# Mutating a minibinder for a Hint domain protein

The binder covers a surface made mostly of loops, edged by short stretches of strand and helix, where arginines lie among leucines and prolines. This surface belongs to a Hedgehog/Intein (Hint) domain-containing protein from Salinarimonas soli.

Target sequence: MAPVPALPDLRALPLMDSLLPGHALHLITDGASWPHLCPGEFAVIDTADRVPAVGELFVIEWSSGRREVVETYLLRRSPRADGSIPWAVAPFNRPRSLAELAEWREAGRPMVTSEGPFRPERLSEKLVGRVAGIFAPAFDPSLKRVGPEAE

Starting design, a 92-residue minibinder: MKKLSKKQLKKLIQEFLDEYSDDSEPPALEFDYNDDGSVTASINGPEIKFYPNNDDDNEELLKVIGEAFEPKSAKRLKKKLKKLFKKIKKKI

Backbone model:
Amino acid sequence: MAPVPALPDLRALPLMDSLLPGHALHLITDGASWPHLCPGEFAVIDTADRVPAVGELFVIEWSSGRREVVETYLLRRSPRADGSIPWAVAPFNRPRSLAELAEWREAGRPMVTSEGPFRPERLSEKLVGRVAGIFAPAFDPSLKRVGPEAE
Amino acid sequence: MKKLSKKQLKKLIQEFLDEYSDDSEPPALEFDYNDDGSVTASINGPEIKFYPNNDDDNEELLKVIGEAFEPKSAKRLKKKLKKLFKKIKKKI
């Protein structure tokens, strides 16, 4: 029996105390990316990395000009005629079942915005960049992060 | 009662998805085809099984879409799905 490993959260975003060239900040104003990003935090965006990746977070720019953080994922059950698997995007914090959808609706939570199916090149055209971390120039580990319902 | 083959049903839904993906910013929708002639729709996480030639199942799918997506996107998607359902019934 292997011991219980000290698991790094491979999807946990690093805390970054400075902004590298080619990186930008994106203010998080809602719970759509909970628990990875919380309201009041600044996501650090690598604007040179616009290639979709399974289960990663990106800033997308919609045709309206509005920007938000989304998870990029594959629609594995709807391959195109040529066998390729299209991409989709959605907020990470979203209902994952009919039961959760009903609870979400009862609680009055914001409607989910999602898009797909996309070929990867079409999705890349909409992506601003990959979320690389959380900007924390004066990080204090004793501070608690705000939950998904910051209203 | 005549039924569409799995291949015929898949073709109709694939044609729908191809046209649907030409929309600006279409809501994400995925279909999986079951051996019993039903279809499982995945609506960005939540899943619902429906028989495409069954009116009650189709109405339940449209209801779930209205609950899952913002109203304008849901309305556009419902309109396109209603056309698909009519095509399916016409082929039966």
């Amino acid at each position: 029996m292997a011991p219980v490993p000290a698991l790094p959260d491979l999807r946990a975003l690093p805390l970054m105390d400075s902004l590298l060239p080619g990186h930008a900040l994106h203010l998080i104003t809602d719970g759509a990316s909970w628990p990875h990003l919380c309201p009041g935090e600044f996501a650090v965006i690598d604007t040179a990395d616009r290639v979709p990746a399974v289960g990663e977070l990106f800033v997308i720019e919609w045709s309206s000009g509005r920007r938000e953080v989304v998870e990029t994922y594959l629609l594995r059950r709807s391959p195109r005629a040529d066998g390729s698997i299209p991409w989709a995007v959605a907020p990470f914090n979203r209902p994952r079942s009919l039961a959760e959808l009903a609870e979400w609706r009862e609680a009055g939570r914001p409607m989910v915005t999602s898009e797909g199916p996309f070929r990867p090149e079409r999705l890349s055209e909409k992506l601003v960049g990959r979320v690389a971390g959380i900007f924390a120039p004066a990080f204090d580990p004793s501070l608690k992060r705000v939950g998904p319902e910051a209203e | 009662m005549k039924k569409l083959s799995k291949k015929q049903l898949k073709k109709l839904i694939q044609e729908f998805l191809d046209e649907y993906s030409d929309d600006s910013e279409p809501p994400a929708l995925e279909f999986d085809y079951n051996d019993d002639g039903s279809v499982t729709a995945s609506i960005n996480g939540p899943e619902i099984k429906f028989y495409p030639n069954n009116d009650d199942d189709n109405e339940e799918l449209l209801k779930v879409i209205g609950e899952a997506f913002e109203p304008k996107s849901a309305k556009r998607l419902k309109k396109k799905l209603k056309k698909l359902f009519k095509k399916i019934k016409k082929k039966i």

Each trial mutates the parent, meaning the best design so far. All structures, and all verdicts on whether binding improves, worsens or holds, come from computation rather than measurement.

## Trial 1: P46K

With P46K, predicted affinity is far lower, and the binder cannot be placed reliably. In the parent, this loop proline nestles against target P95, R96, S97, L98 and L101. A flexible, charged lysine probably suits that partly nonpolar patch poorly.

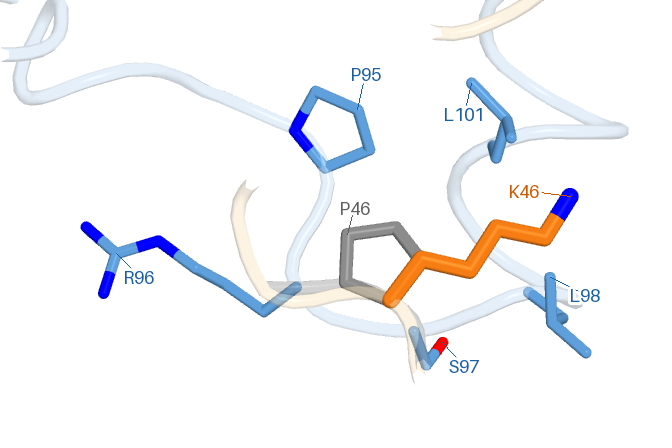
P46K laid onto the parent's pose near target P95, R96, S97, L98 and L101, with the old side chain gray, the new one orange and target residues blue. The close-ups each come from a single predicted structure, whose polar contacts are dashed; some don't hold up in repeat predictions, and the text doesn't count them.

## Trial 2: F31V

F31V is far inferior by the score and yields no trustworthy complex. Binder F31, in the first strand, hydrogen-bonds to target S78 through its backbone. Valine could make the same bond, so the ring may matter for supporting the binder's own structure.

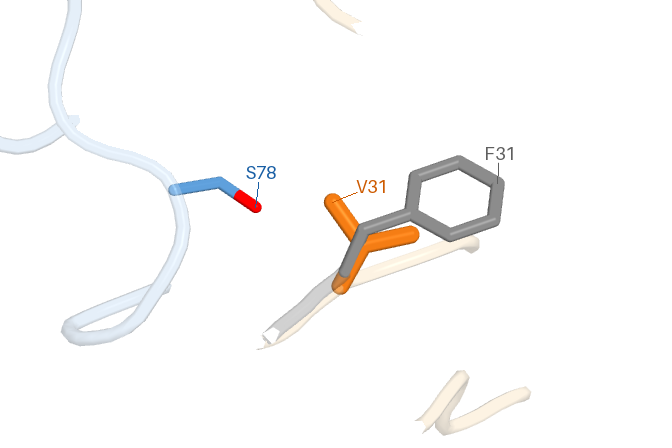
F31V laid onto the parent's pose beside target S78.

## Trial 3: E67K

Predicted affinity is higher with E67K. Both residues, in the binder's second helix, rest against target L101 and R105, but the lysine's backbone also hydrogen-bonds to R105. Elsewhere, binder N44 gains packing on target R94, while binder E25 leaves target W62. The new bond may help, though it does not require a positive side chain. E67K is carried forward.

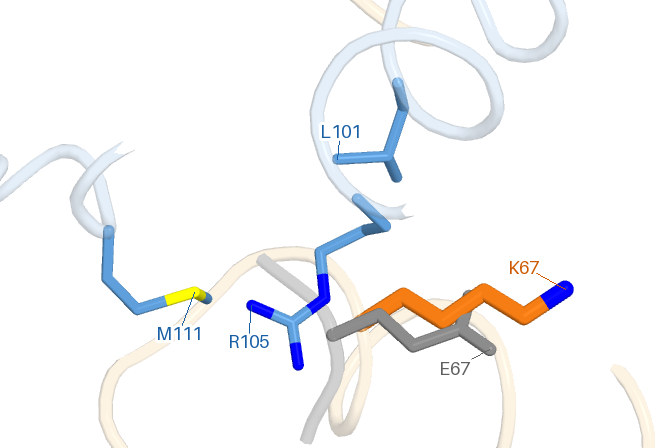
E67K with target L101, R105 and M111.

## Trial 4: S21M/P26N

The loop mutations S21M/P26N are superior by the score. Binder S21 hydrogen-bonds to target R80 and touches P117, whereas methionine spreads across target R80, P86, P117 and F118. Binder N26 keeps the proline's backbone bond to target G116. Binder D22 gains hydrogen bonds to the backbones of target P117 and R119, and binder E25 no longer crowds the like-charged target E115.

Methionine's long, nonpolar chain plausibly suits these rings, but neither mutation is tested alone, so the credit belongs to the pair. Both join the parent.

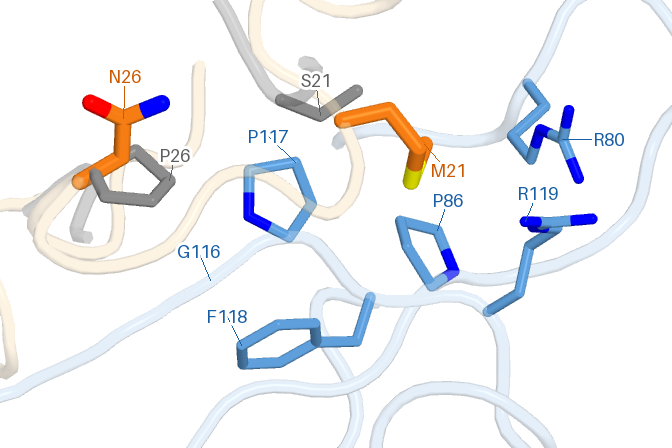
S21M/P26N with target R80, P86 and G116 through R119.

## Trial 5: E30Y/A68E

E30Y/A68E gives far lower predicted affinity, with no dependable binding arrangement. In the parent's first strand, E30 forms a salt bridge with target R77, hydrogen-bonds to the backbones of R76 and R77, and lies against L75. Tyrosine cannot supply that charge. In the second helix, binder A68 touches target L101, an awkward neighbor for glutamate. Either mutation, or both, could be responsible.

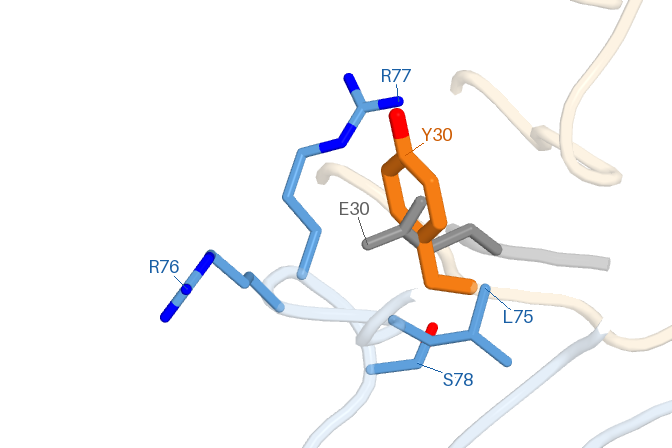
E30Y laid onto the parent's pose near target L75 through S78.

## Trial 6: F31I

F31I is inferior by the score. The backbone bond to target S78 survives, but binder E70 loses a hydrogen bond to target T113, and binder P71 loses contact with target M111. Isoleucine costs less than valine did, consistent with a need for hydrophobic bulk at this position.

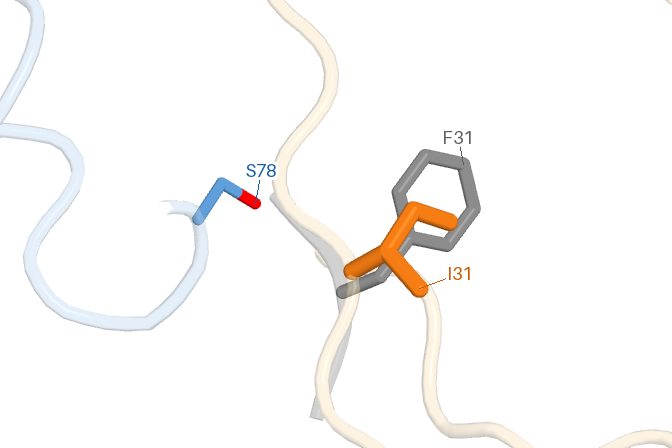
F31I beside target S78.

## Trial 7: I48V

Predicted affinity is higher for I48V, which trims one carbon from the binder's third strand. Either side chain only grazes target L98. Binder S42 loses a hydrogen bond to target R77, and binder P71 loses its packing on target M111, so the contacts do not explain the gain. I48V is retained.

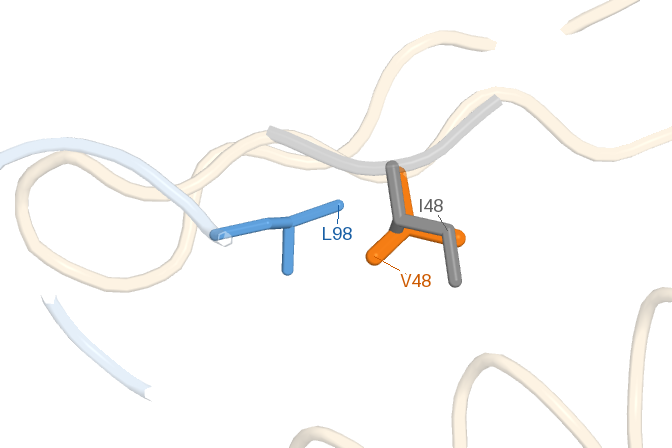
I48V near target L98.

## Trial 8: P46F

By the score, P46F is far inferior. Phenylalanine touches the same target residues as proline, P95 through L98 and L101, and binder A28 gains packing on target S114 and E115. However, binder E30 loses its salt bridge with target R77, and the backbone of binder N44 loses its bond to target R94. Nonpolar character alone appears insufficient: proline's compact ring may also shape the loop.

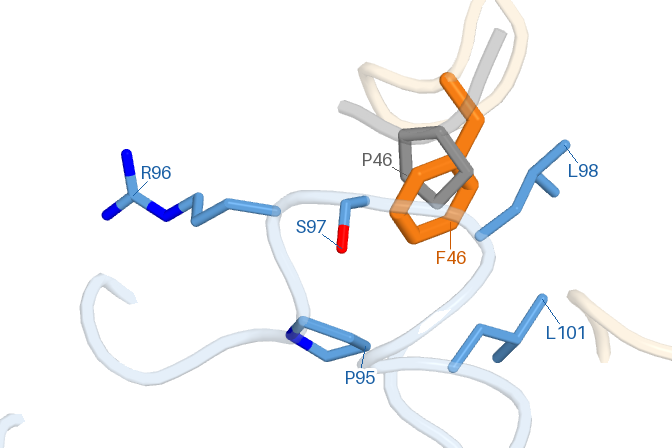
P46F against target P95 through L98 and L101.

## Trial 9: K10F

K10F leaves predicted affinity far lower. In the binder's first helix, lysine only brushes target P79, while phenylalanine packs against it. New hydrogen bonds appear from binder Q14, S42 and N44, but N44 loses its bond to target S114, and binder K67 leaves target R105. These mixed changes do not clearly explain so large a loss.

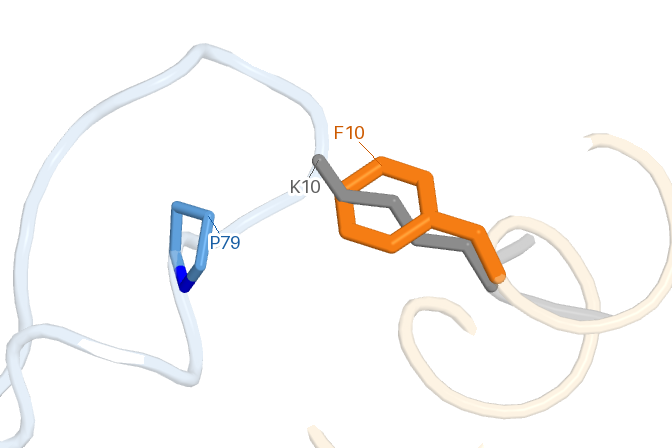
K10F beside target P79.

## Trial 10: L29F/P46A

The loop pair L29F/P46A is far inferior by the score. Binder residue 29 stays marginal, skimming target L75 before and L75 and S78 afterward. Alanine at 46 keeps only target L98 from the patch that proline covers. The bond between binder N44's backbone and target R94 also disappears, as does binder K67's packing on target R105. Losing proline is a plausible cause, although L29F may contribute.

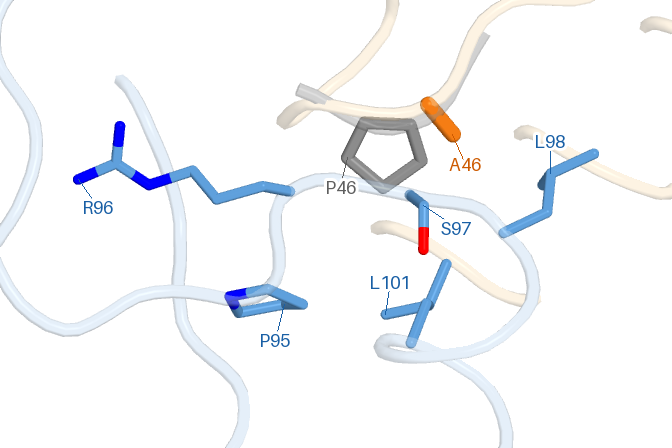
P46A near target P95 through L98 and L101.

## Trial 11: S42Y

Predicted affinity is far lower with S42Y. The serine, in the binder's second strand, scarcely reaches target R77, whereas tyrosine packs against it. Despite some added contacts, binder D18 loses its salt bridge with target R80, binder D22 leaves target R122, and binder N44 loses its bond to target S114. The bulky ring may shift how the binder sits.

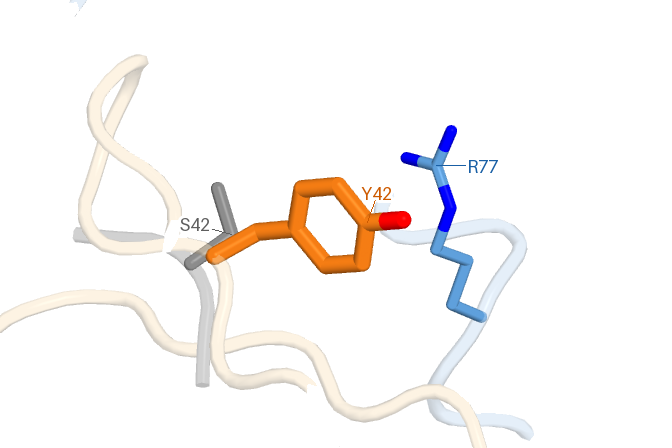
S42Y beside target R77.

## Trial 12: D23R

D23R leaves predicted affinity essentially unchanged. This loop position only skirts target F118, and arginine adds a glancing contact with target E115. Binder S24 gains a hydrogen bond to target K126. The position seems too peripheral for its charge to matter much, and the parent keeps D23.

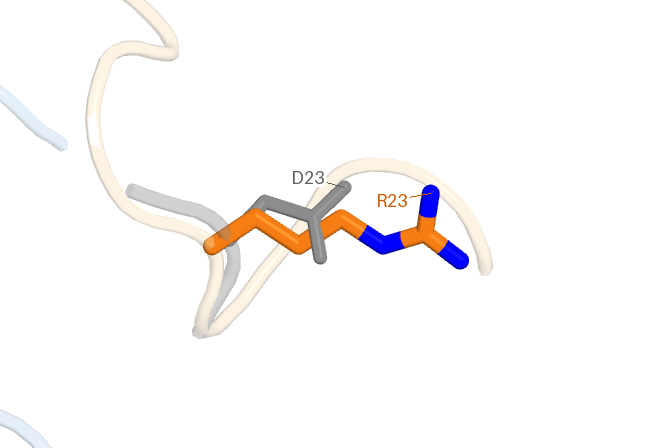
Close-up of D23R, with no target residue near enough to be drawn.

## Trial 13: K67E

The reversion K67E is comparable to the parent by the score. Both side chains lie against target R105, and no other contact changes. The advantage in trial 3 may therefore depend on the surrounding design, and it gives no general rule about charge here. K67 stays.

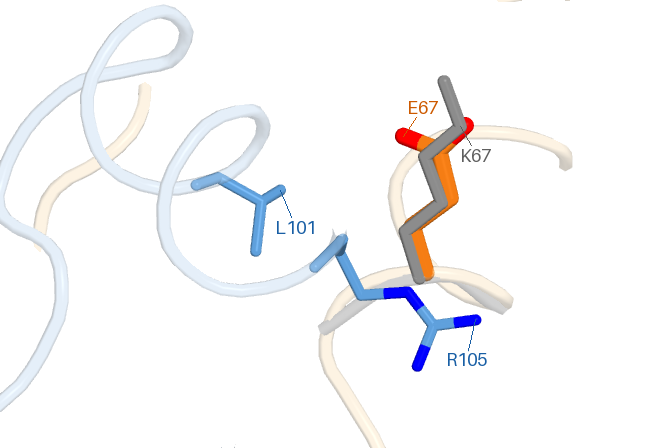
K67E with target L101 and R105.

## Trial 14: V64R

For V64R, predicted affinity is far lower, and no convincing complex emerges. The parent's valine, in the second helix, sits against target L98. Arginine probably brings too much length and charge to this nonpolar contact.

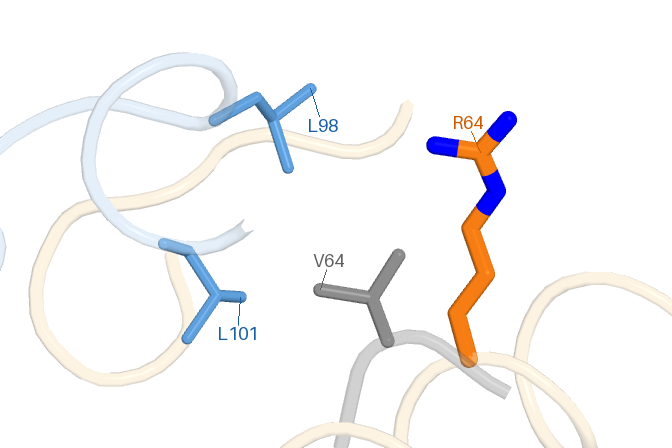
V64R laid onto the parent's pose near target L98 and L101.

## Trial 15: S42Y/P46F

Together, S42Y/P46F are far inferior by the score, as each is alone. Tyrosine turns serine's faint contact with target R77 into packing and a hydrogen bond, while phenylalanine covers proline's patch. Yet binder E47 loses its salt bridge with target R77, binder N44 loses its backbone bond to target R94, and binder V64 leaves target L98. The larger rings seem to disturb neighboring interactions.

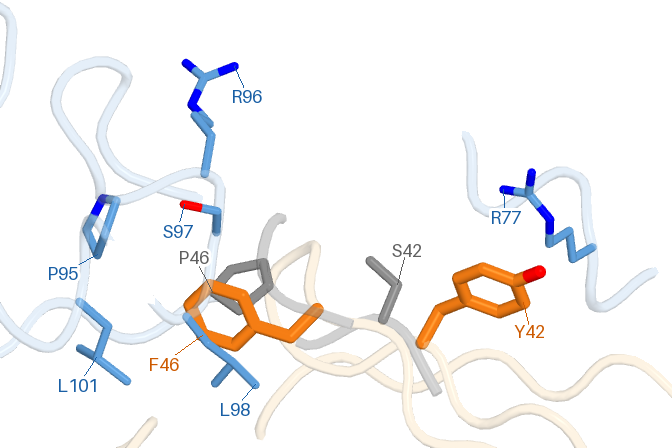
S42Y/P46F with target R77, P95 through L98 and L101.

## What the target asks of a binder

The best design comes from trial 7 and carries S21M/P26N/I48V/E67K. Its predicted affinity is far higher than the starting design's, and its interface is modelled with confidence.

Final design: MKKLSKKQLKKLIQEFLDEYMDDSENPALEFDYNDDGSVTASINGPEVKFYPNNDDDNEELLKVIGKAFEPKSAKRLKKKLKKLFKKIKKKI

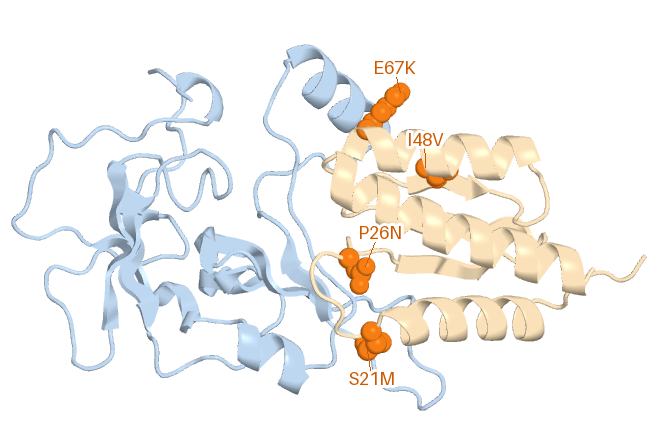
The final complex, with the target pale blue, the binder pale orange and side chains that differ from the start as orange spheres.

The predictions favor acidic partners for the target's loop arginines: binder E30, D32 and E47 for R77, D18 for R80, and D22 for R119. Most of these pairings are seen in the model without being tested individually. Backbone hydrogen bonds from binder residues 22, 25, 26 and 28 follow target S114 through P117, while binder N44 links target Y73, R94 and S114.

Around target L98 and L101, the predictions favor compact nonpolar side chains: proline at binder position 46, valine at 48 and 64, and probably alanine at 68. They also favor phenylalanine at 31, and methionine at 21 with asparagine at 26. Positions 23 and 67 tolerate either charge in the final background. The changes they disfavor are replacing P46, shrinking F31, putting arginine at 64, and adding aromatic bulk at 10 or 42, even where that bulk makes a new contact.